# Fitting a nanobody to SH3 domain-binding glutamic acid-rich-like protein 1

How can a binder cover exposed hydrophobic side chains when acidic groups, costly to strip of water, lie among them? A nanobody faces this problem at a site on SH3 domain-binding glutamic acid-rich-like protein 1 from Percomorphaceae.

Target sequence: MVIKVYIASSSGSTSIKKQQQDVMGFLAANKIEFEECDIAANEANRKWMRENVPEESRPATGNPLPPQIFNESKYCGEAEALAKKEQQ

Starting nanobody: QVKLEESGGGLVQAGGSLRLSCAASGSTNLIYSMGWFRQAPGKEREFVADINFIGGRTYYADSVKGRFTIYRDNYKNTVYLQMNSLKPEDTAVYYCNARSLGARGSYWGQGTQVTVSS

Co-folded model of the target and the binder:
Amino acid sequence: MVIKVYIASSSGSTSIKKQQQDVMGFLAANKIEFEECDIAANEANRKWMRENVPEESRPATGNPLPPQIFNESKYCGEAEALAKKEQQ
Amino acid sequence: QVKLEESGGGLVQAGGSLRLSCAASGSTNLIYSMGWFRQAPGKEREFVADINFIGGRTYYADSVKGRFTIYRDNYKNTVYLQMNSLKPEDTAVYYCNARSLGARGSYWGQGTQVTVSS
């Protein structure tokens, strides 16, 4: 099992920075090993993340944003989107 | 493997309160959210409430906002649903759901009956 977390190390968004911190804090508290995949400095990571988020989890416009969590190639979602989707 | 065990259901008069519990056991360190769904006879299962362990945010169906509160015991793999101001329309089987970073993705409990009499 390899958990991969796609993040932007140089994001200007306070919301993205906080969501990334929440993901890292959860993984650390639960002693879950993971690979950090930076999309800001690595085009291959950025391309892969954008191509592998399922259609139903993509924003209405633009590209998927970090953080995104995968178990190997299986999409686990962004932290908050899953609960909102189930409400409907 | 994860196992979910619901408890706390029962019969209560309208306006009353119940607290449901869902205890998770097994490989629980990968669970990132737990929540509740309910299903009344002849209806589809519907979302009730969820707590996301990433960030700690809670979510509620519009029909239960202000009456139900979901919360987690930080020292146990247990979530609770405090149900106040219960209405006959809240009568259903309540199912616990857990979401996991593991390969299976999600787990369901067997359900606990809540019956609200008028």
């Amino acid at each position: 099992m390899v958990i991969k977390v796609y993040i932007a190390s140089s994001s200007g968004s306070t919301s993205i920075k906080k969501q990334q911190q929440d993901v890292m804090g959860f993984l650390a508290a639960n002693k879950i090993e993971f690979e950090e995949c930076d999309i800001a400095a690595n085009e291959a990571n950025r391309k892969w993340m954008r191509e592998n988020v399922p259609e139903e989890s993509r924003p209405a416009t633009g590209n998927p944003l970090p953080p995104q969590i995968f178990n190997e190639s299986k999409y686990c979602g962004e932290a908050e989107a899953l609960a909102k989707k189930e409400q409907q | 493997q994860v196992k979910l065990e619901e408890s706390g259901g029962g019969l209560v008069q309208a306006g009353g309160s119940l607290r449901l519990s869902c205890a998770a056991s097994g490989s629980t360190n990968l669970i990132y959210s737990m929540g509740w769904f309910r299903q009344a006879p002849g209806k589809e299962r519907e979302f009730v409430a969820d707590i996301n362990f990433i960030g700690g945010r809670t979510y509620y169906a519009d029909s239960v906002k202000g009456r139900f509160t979901i919360y987690r015991d930080n020292y146990k793999n247990t979530v609770y649903l405090q149900m106040n101001s219960l209405k006959p329309e809240d009568t259903a089987v309540y199912y616990c759901n857990a979401r996991s970073l593991g390969a299976r993705g999600s787990y369901w409990g067997q359900g606990t009956q809540v019956t609200v009499s008028s």

All structures and changes in binding here are computed by a model that judges predicted interfaces, and none is measured. Numbering runs sequentially along each chain, without an antibody scheme. Each step mutates the parent sequence, meaning the best nanobody so far.

## Step 1: F53W

Problem: Binder Phe53, in CDR2, rests against target Phe26. What does a larger ring do?

Solution: The variant is predicted to bind worse. Trp53 still meets Phe26, while binder Asn29 loses its hydrogen bond to the target's Asn30 backbone. The extra bulk may disturb neighboring CDR1.

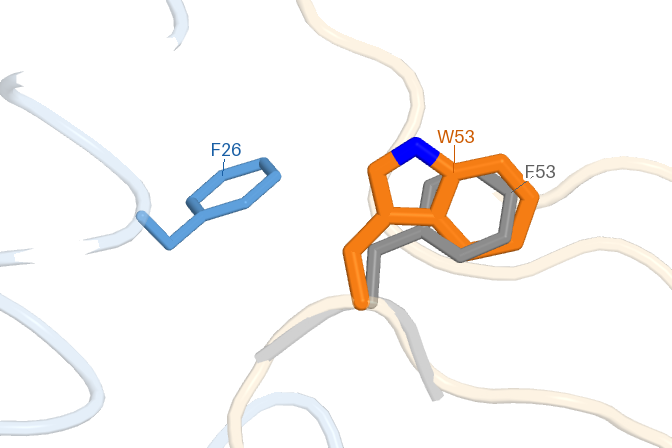
F53W beside target Phe26, with the old side chain gray, the new one orange and target residues blue. Throughout, dashed lines are the polar contacts of just the one model drawn; the text follows the consensus of the predictions, so the two can differ.

## Step 2: G55Y+A103S

Problem: CDR2's Gly55 grazes target Asp22, and CDR3's Ala103 makes a backbone hydrogen bond to target Lys74. What follows from enlarging both?

Solution: Predicted affinity increases greatly, and this becomes the parent sequence. The pose shifts, Tyr55 lies against target Gln19, Asp22 and Val23, and Ser103 keeps the backbone bond. The ring plausibly covers bare helix surface, though this step cannot separate the mutations.

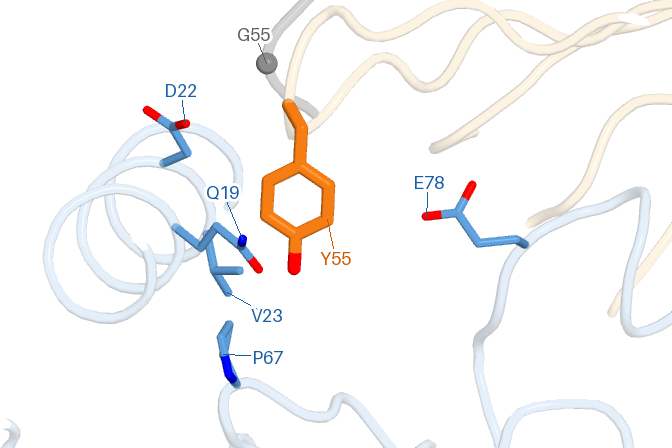
G55Y with target Gln19, Asp22 and Val23.

## Step 3: Y55S+R99K

Problem: Binder Tyr55 covers target Gln19, Asp22 and Val23. CDR3's Arg99 contacts target Ala79 and Leu82 and pairs with Glu86. How do serine and lysine compare?

Solution: They are computed to be strongly unfavorable. Ser55 hardly reaches the target, and Lys99 keeps the salt bridge but leaves Ala79 and Leu82. Either loss of packing could be responsible.

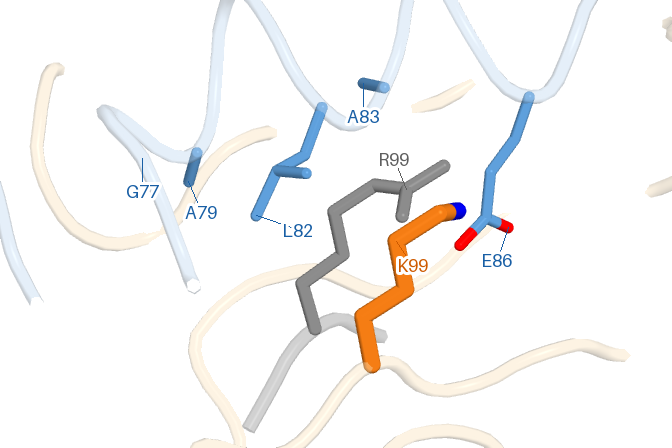
R99K with target Ala79, Leu82 and Glu86.

## Step 4: Y55D+G102L

Problem: Binder Tyr55 sits against target Asp22 and its neighbors, while CDR3's Gly102 skims target Met1 and Asn71. What do aspartate and leucine bring?

Solution: Predicted affinity decreases sharply, and the complex cannot be placed reliably. Repulsion between Asp55 and Asp22 is plausible, but no contacts are available to support it.

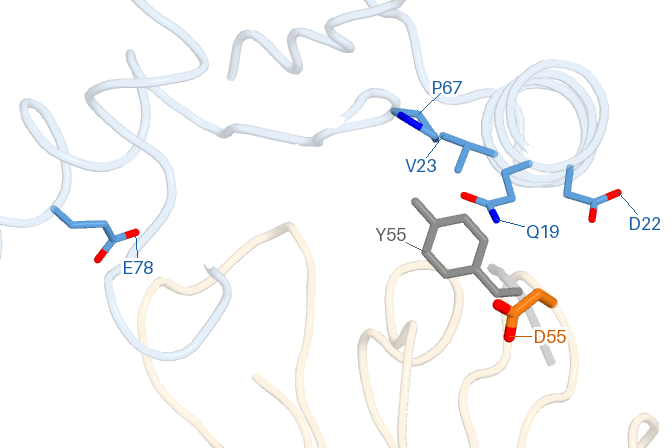
Y55D with target Gln19, Asp22 and Val23.

## Step 5: Y55L

Problem: Binder Tyr55 spans target Gln19, Asp22 and Val23. What happens when it alone becomes leucine?

Solution: The variant is predicted to bind far worse. Leu55 touches target Asp22 and Ala79 but misses Gln19 and Val23, and packing is lost in CDR1 and CDR3. This isolates Tyr55 as important and suggests that its reach and flat ring matter beyond hydrophobicity.

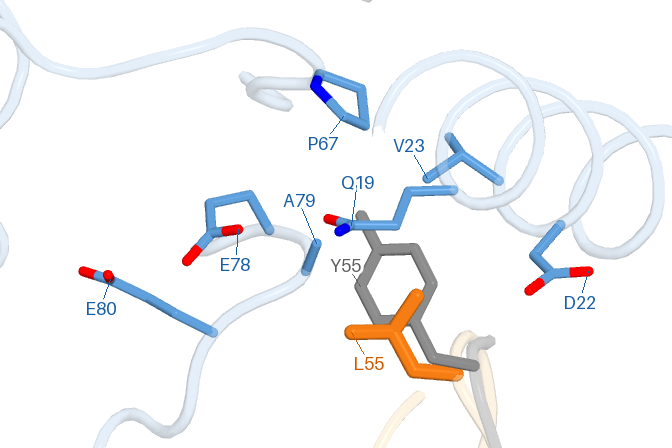
Y55L with target Gln19, Asp22, Val23 and Ala79.

## Step 6: Y55T+L101N

Problem: Binder Tyr55 covers the helix around target Asp22. CDR3's Leu101 leans on target Cys76 and bonds through its backbone to Asn71. How do two smaller polar residues fare?

Solution: They underperform badly in silico, with no trustworthy pose. Removing nonpolar surface from two loops may leave too little to seat the nanobody.

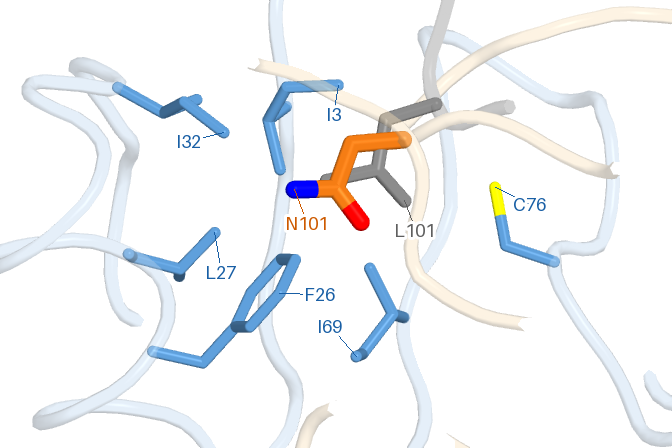
L101N, laid onto the parent's pose, with target Phe26, Ile69 and Cys76.

## Step 7: G105Y

Problem: CDR3's Gly105 only brushes target Lys74. What does tyrosine do here?

Solution: The mutation is predicted to be damaging. Tyr105 finds no lasting partner, and binder Ile54 leaves target Asp22, although binder Arg57 gains a salt bridge to target Glu78. The loop may need glycine's flexibility.

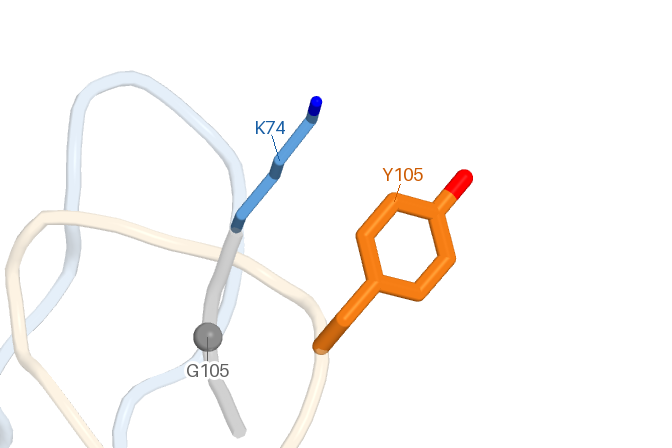
G105Y with target Lys74.

## Step 8: R104P

Problem: CDR3's Arg104 makes a backbone hydrogen bond to target Lys74. What is the effect of proline?

Solution: It is computed to be favorable and joins the parent sequence. Pro104 scarcely meets Lys74, and binder Ser103 also loses its bond to that residue. The contacts do not explain the gain; proline may stiffen the loop or relieve repulsion between positive charges.

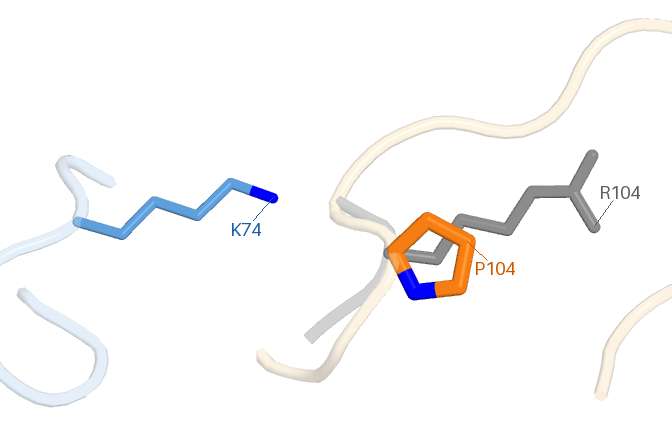
R104P with target Lys74.

## Step 9: D50G+R99K

Problem: CDR2's Asp50 touches target Ala79, and binder Arg99 touches both Ala79 and Leu82. What results from glycine and lysine?

Solution: Predicted affinity decreases steeply. In a shifted pose, Gly50 has no stable contact, and Lys99 trades Ala79 and Leu82 for a salt bridge with target Glu86. That charge pair apparently cannot offset the combined losses.

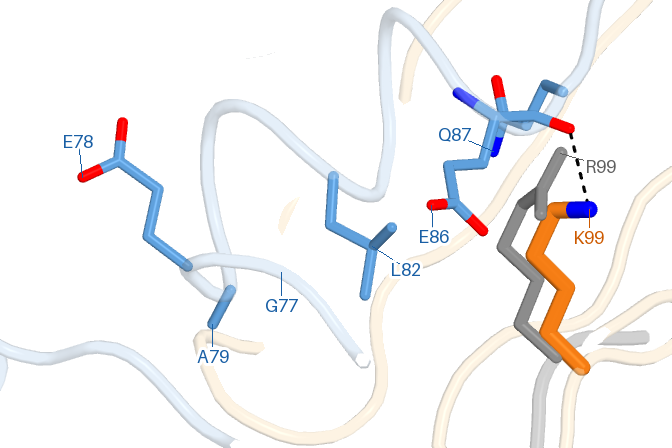
R99K with target Ala79, Leu82 and Glu86.

## Step 10: L30P+Y59N

Problem: CDR1's Leu30 nestles against target Met1 and Ile32, while CDR2's Tyr59 contacts and hydrogen-bonds to target Glu78. How do proline and asparagine compare?

Solution: The pair underperforms in silico. Pro30 keeps Ile32 but swaps Met1 for target Phe26 and Asn30, binder Asn29 loses its hydrogen bond, and Asn59 falls almost clear of Glu78. Either mutation could carry the cost.

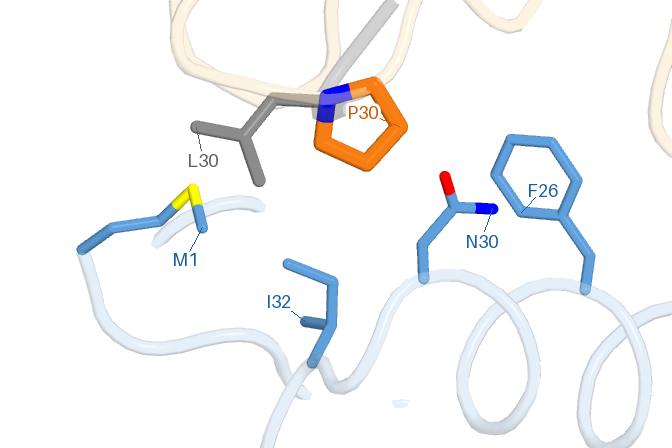
L30P with target Met1, Phe26, Asn30 and Ile32.

## Step 11: Y55G+G102A

Problem: Binder Tyr55 covers target Gln19, Asp22 and Val23, and binder Gly102 skims target Met1, Asn71 and Lys74. What if one loses its side chain and the other gains a methyl?

Solution: This is predicted to be very damaging. The pose moves, leaving Gly55 just brushing Asp22 and Ala102 just brushing Asn71. Given step 5, the missing ring is the likelier cause.

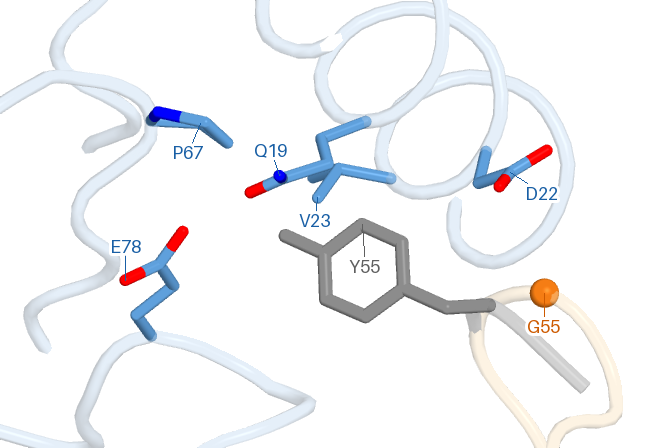
Y55G with target Gln19, Asp22 and Val23.

## Step 12: Y55D+G105K

Problem: Binder Tyr55 lies against target Asp22 and its neighbors, and binder Gly105 grazes target Lys74. What does charging both positions do?

Solution: The variant is predicted to bind much worse. The nanobody shifts, Asp55 makes only glancing contact, and Lys105 holds nothing steadily. Like charges nearby may compound the loss of the ring.

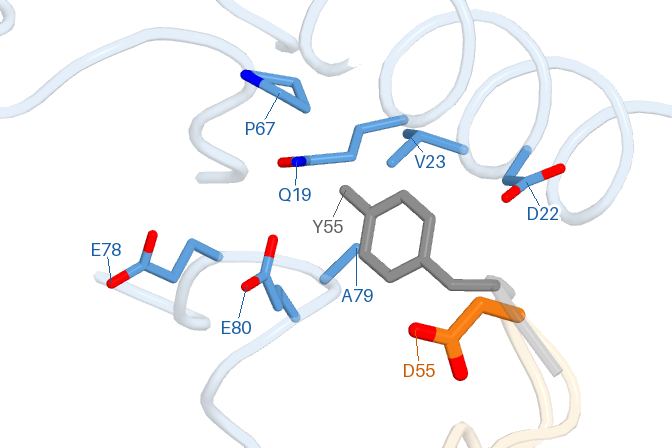
Y55D with target Gln19, Asp22, Val23 and Ala79.

## Step 13: I54L

Problem: CDR2's Ile54 fits against target Asp22, Val23 and Phe26. How does its isomer fare?

Solution: Leucine is computed to be highly unfavorable. It keeps Phe26 and reaches target Ile69 but abandons Asp22 and Val23, while framework contacts rearrange. Isoleucine's branch near the backbone probably suits this helix surface.

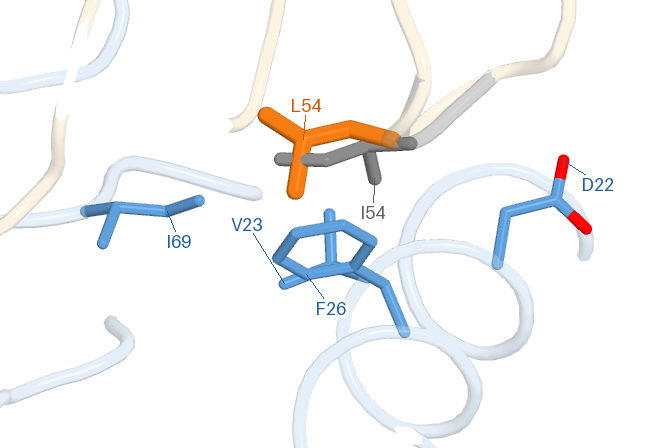
I54L with target Asp22, Val23, Phe26 and Ile69.

## Step 14: I31F+S33W

Problem: In CDR1, Ile31 lightly touches target Phe26, and Ser33 lightly touches target Ala79. What do two aromatic residues change?

Solution: Predicted affinity decreases greatly. Phe31 remains marginal and Trp33 finds no regular partner. The pose shifts and CDR1's hydrogen bonds change, suggesting that the bulk displaces the loop.

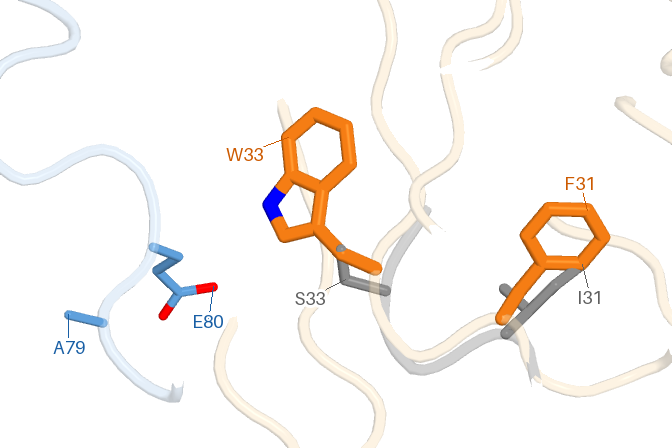
I31F+S33W with target Ala79 and Glu80.

## Step 15: N29S+R99L

Problem: CDR1's Asn29 hydrogen-bonds to the target's Asn30 backbone, and binder Arg99 lies on target Ala79 and Leu82. What follows from serine and leucine?

Solution: The pair is predicted to be advantageous and enters the parent sequence. Ser29 loses the bond, but Leu99 contacts target Glu78, Ala79 and Leu82. Binder Phe37 also reaches Ala79, and binder Asn52 bonds to Glu78. Leucine plausibly suits this largely nonpolar patch, though neither mutation is tested alone.

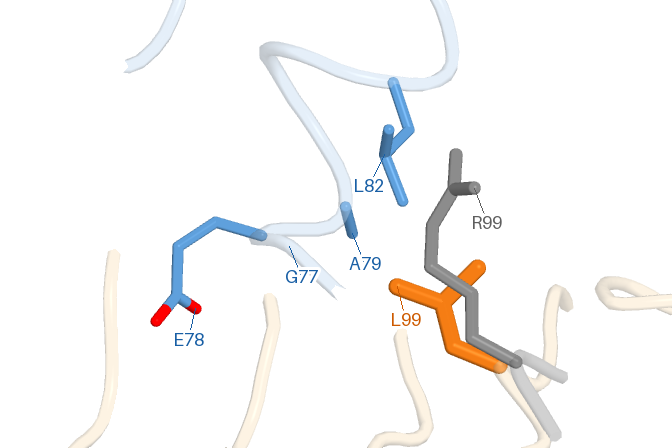
R99L with target Glu78, Ala79 and Leu82.

## Step 16: Y32F+L99I

Problem: CDR1's Tyr32 touches target Phe26 and Cys76 and hydrogen-bonds to the Gly77 backbone. Binder Leu99 covers target Glu78, Ala79 and Leu82. What comes of removing a hydroxyl and moving a branch?

Solution: The variant underperforms by a wide margin in silico. Phe32 keeps the ring contacts without the bond, Ile99 disengages, and several framework contacts vanish. Both mutations may contribute.

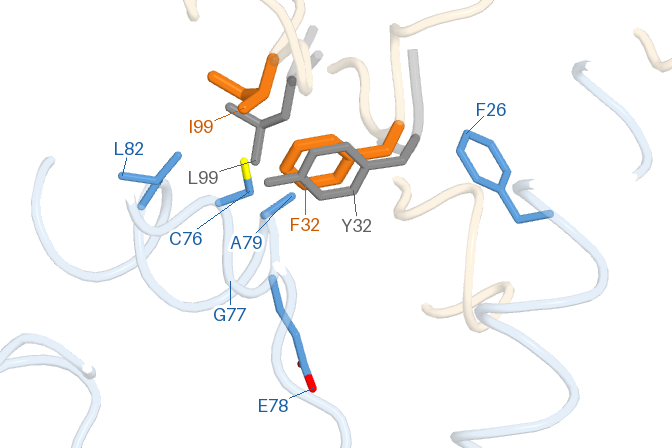
Y32F+L99I with target Phe26, Cys76, Gly77, Ala79 and Leu82.

## What this target wants

The best design, from step 15, carries N29S+G55Y+R99L+A103S+R104P and is predicted to bind far better than the start, with a confidently modelled interface.

Final nanobody: QVKLEESGGGLVQAGGSLRLSCAASGSTSLIYSMGWFRQAPGKEREFVADINFIYGRTYYADSVKGRFTIYRDNYKNTVYLQMNSLKPEDTAVYYCNALSLGSPGSYWGQGTQVTVSS

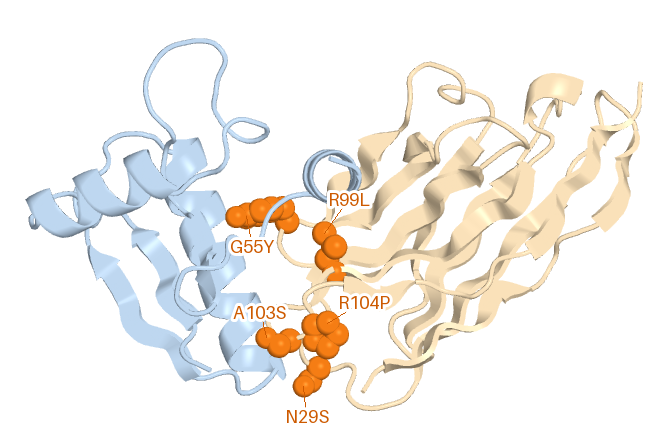
The final complex, with the target pale blue, the binder pale orange and side chains that differ from the start as orange spheres.

The predictions most clearly favor aromatic Tyr55 and beta-branched Ile54 in CDR2, together covering target Gln19, Asp22, Val23 and Phe26. Single mutations also support the binder's Phe53, Pro104 and Gly105.

Paired mutations give less certain support to binder Leu99 on target Ala79 and Leu82, Tyr32 with its bond to target Gly77, Leu30 on target Met1 and Ile32, and Leu101 on target Cys76.

The predictions disfavor small, aliphatic or acidic residues at binder position 55, added bulk that finds no partner, and treating leucine and isoleucine as interchangeable. Despite the site's acidity, they favor closely fitted packing, and an added salt bridge does not by itself ensure a gain.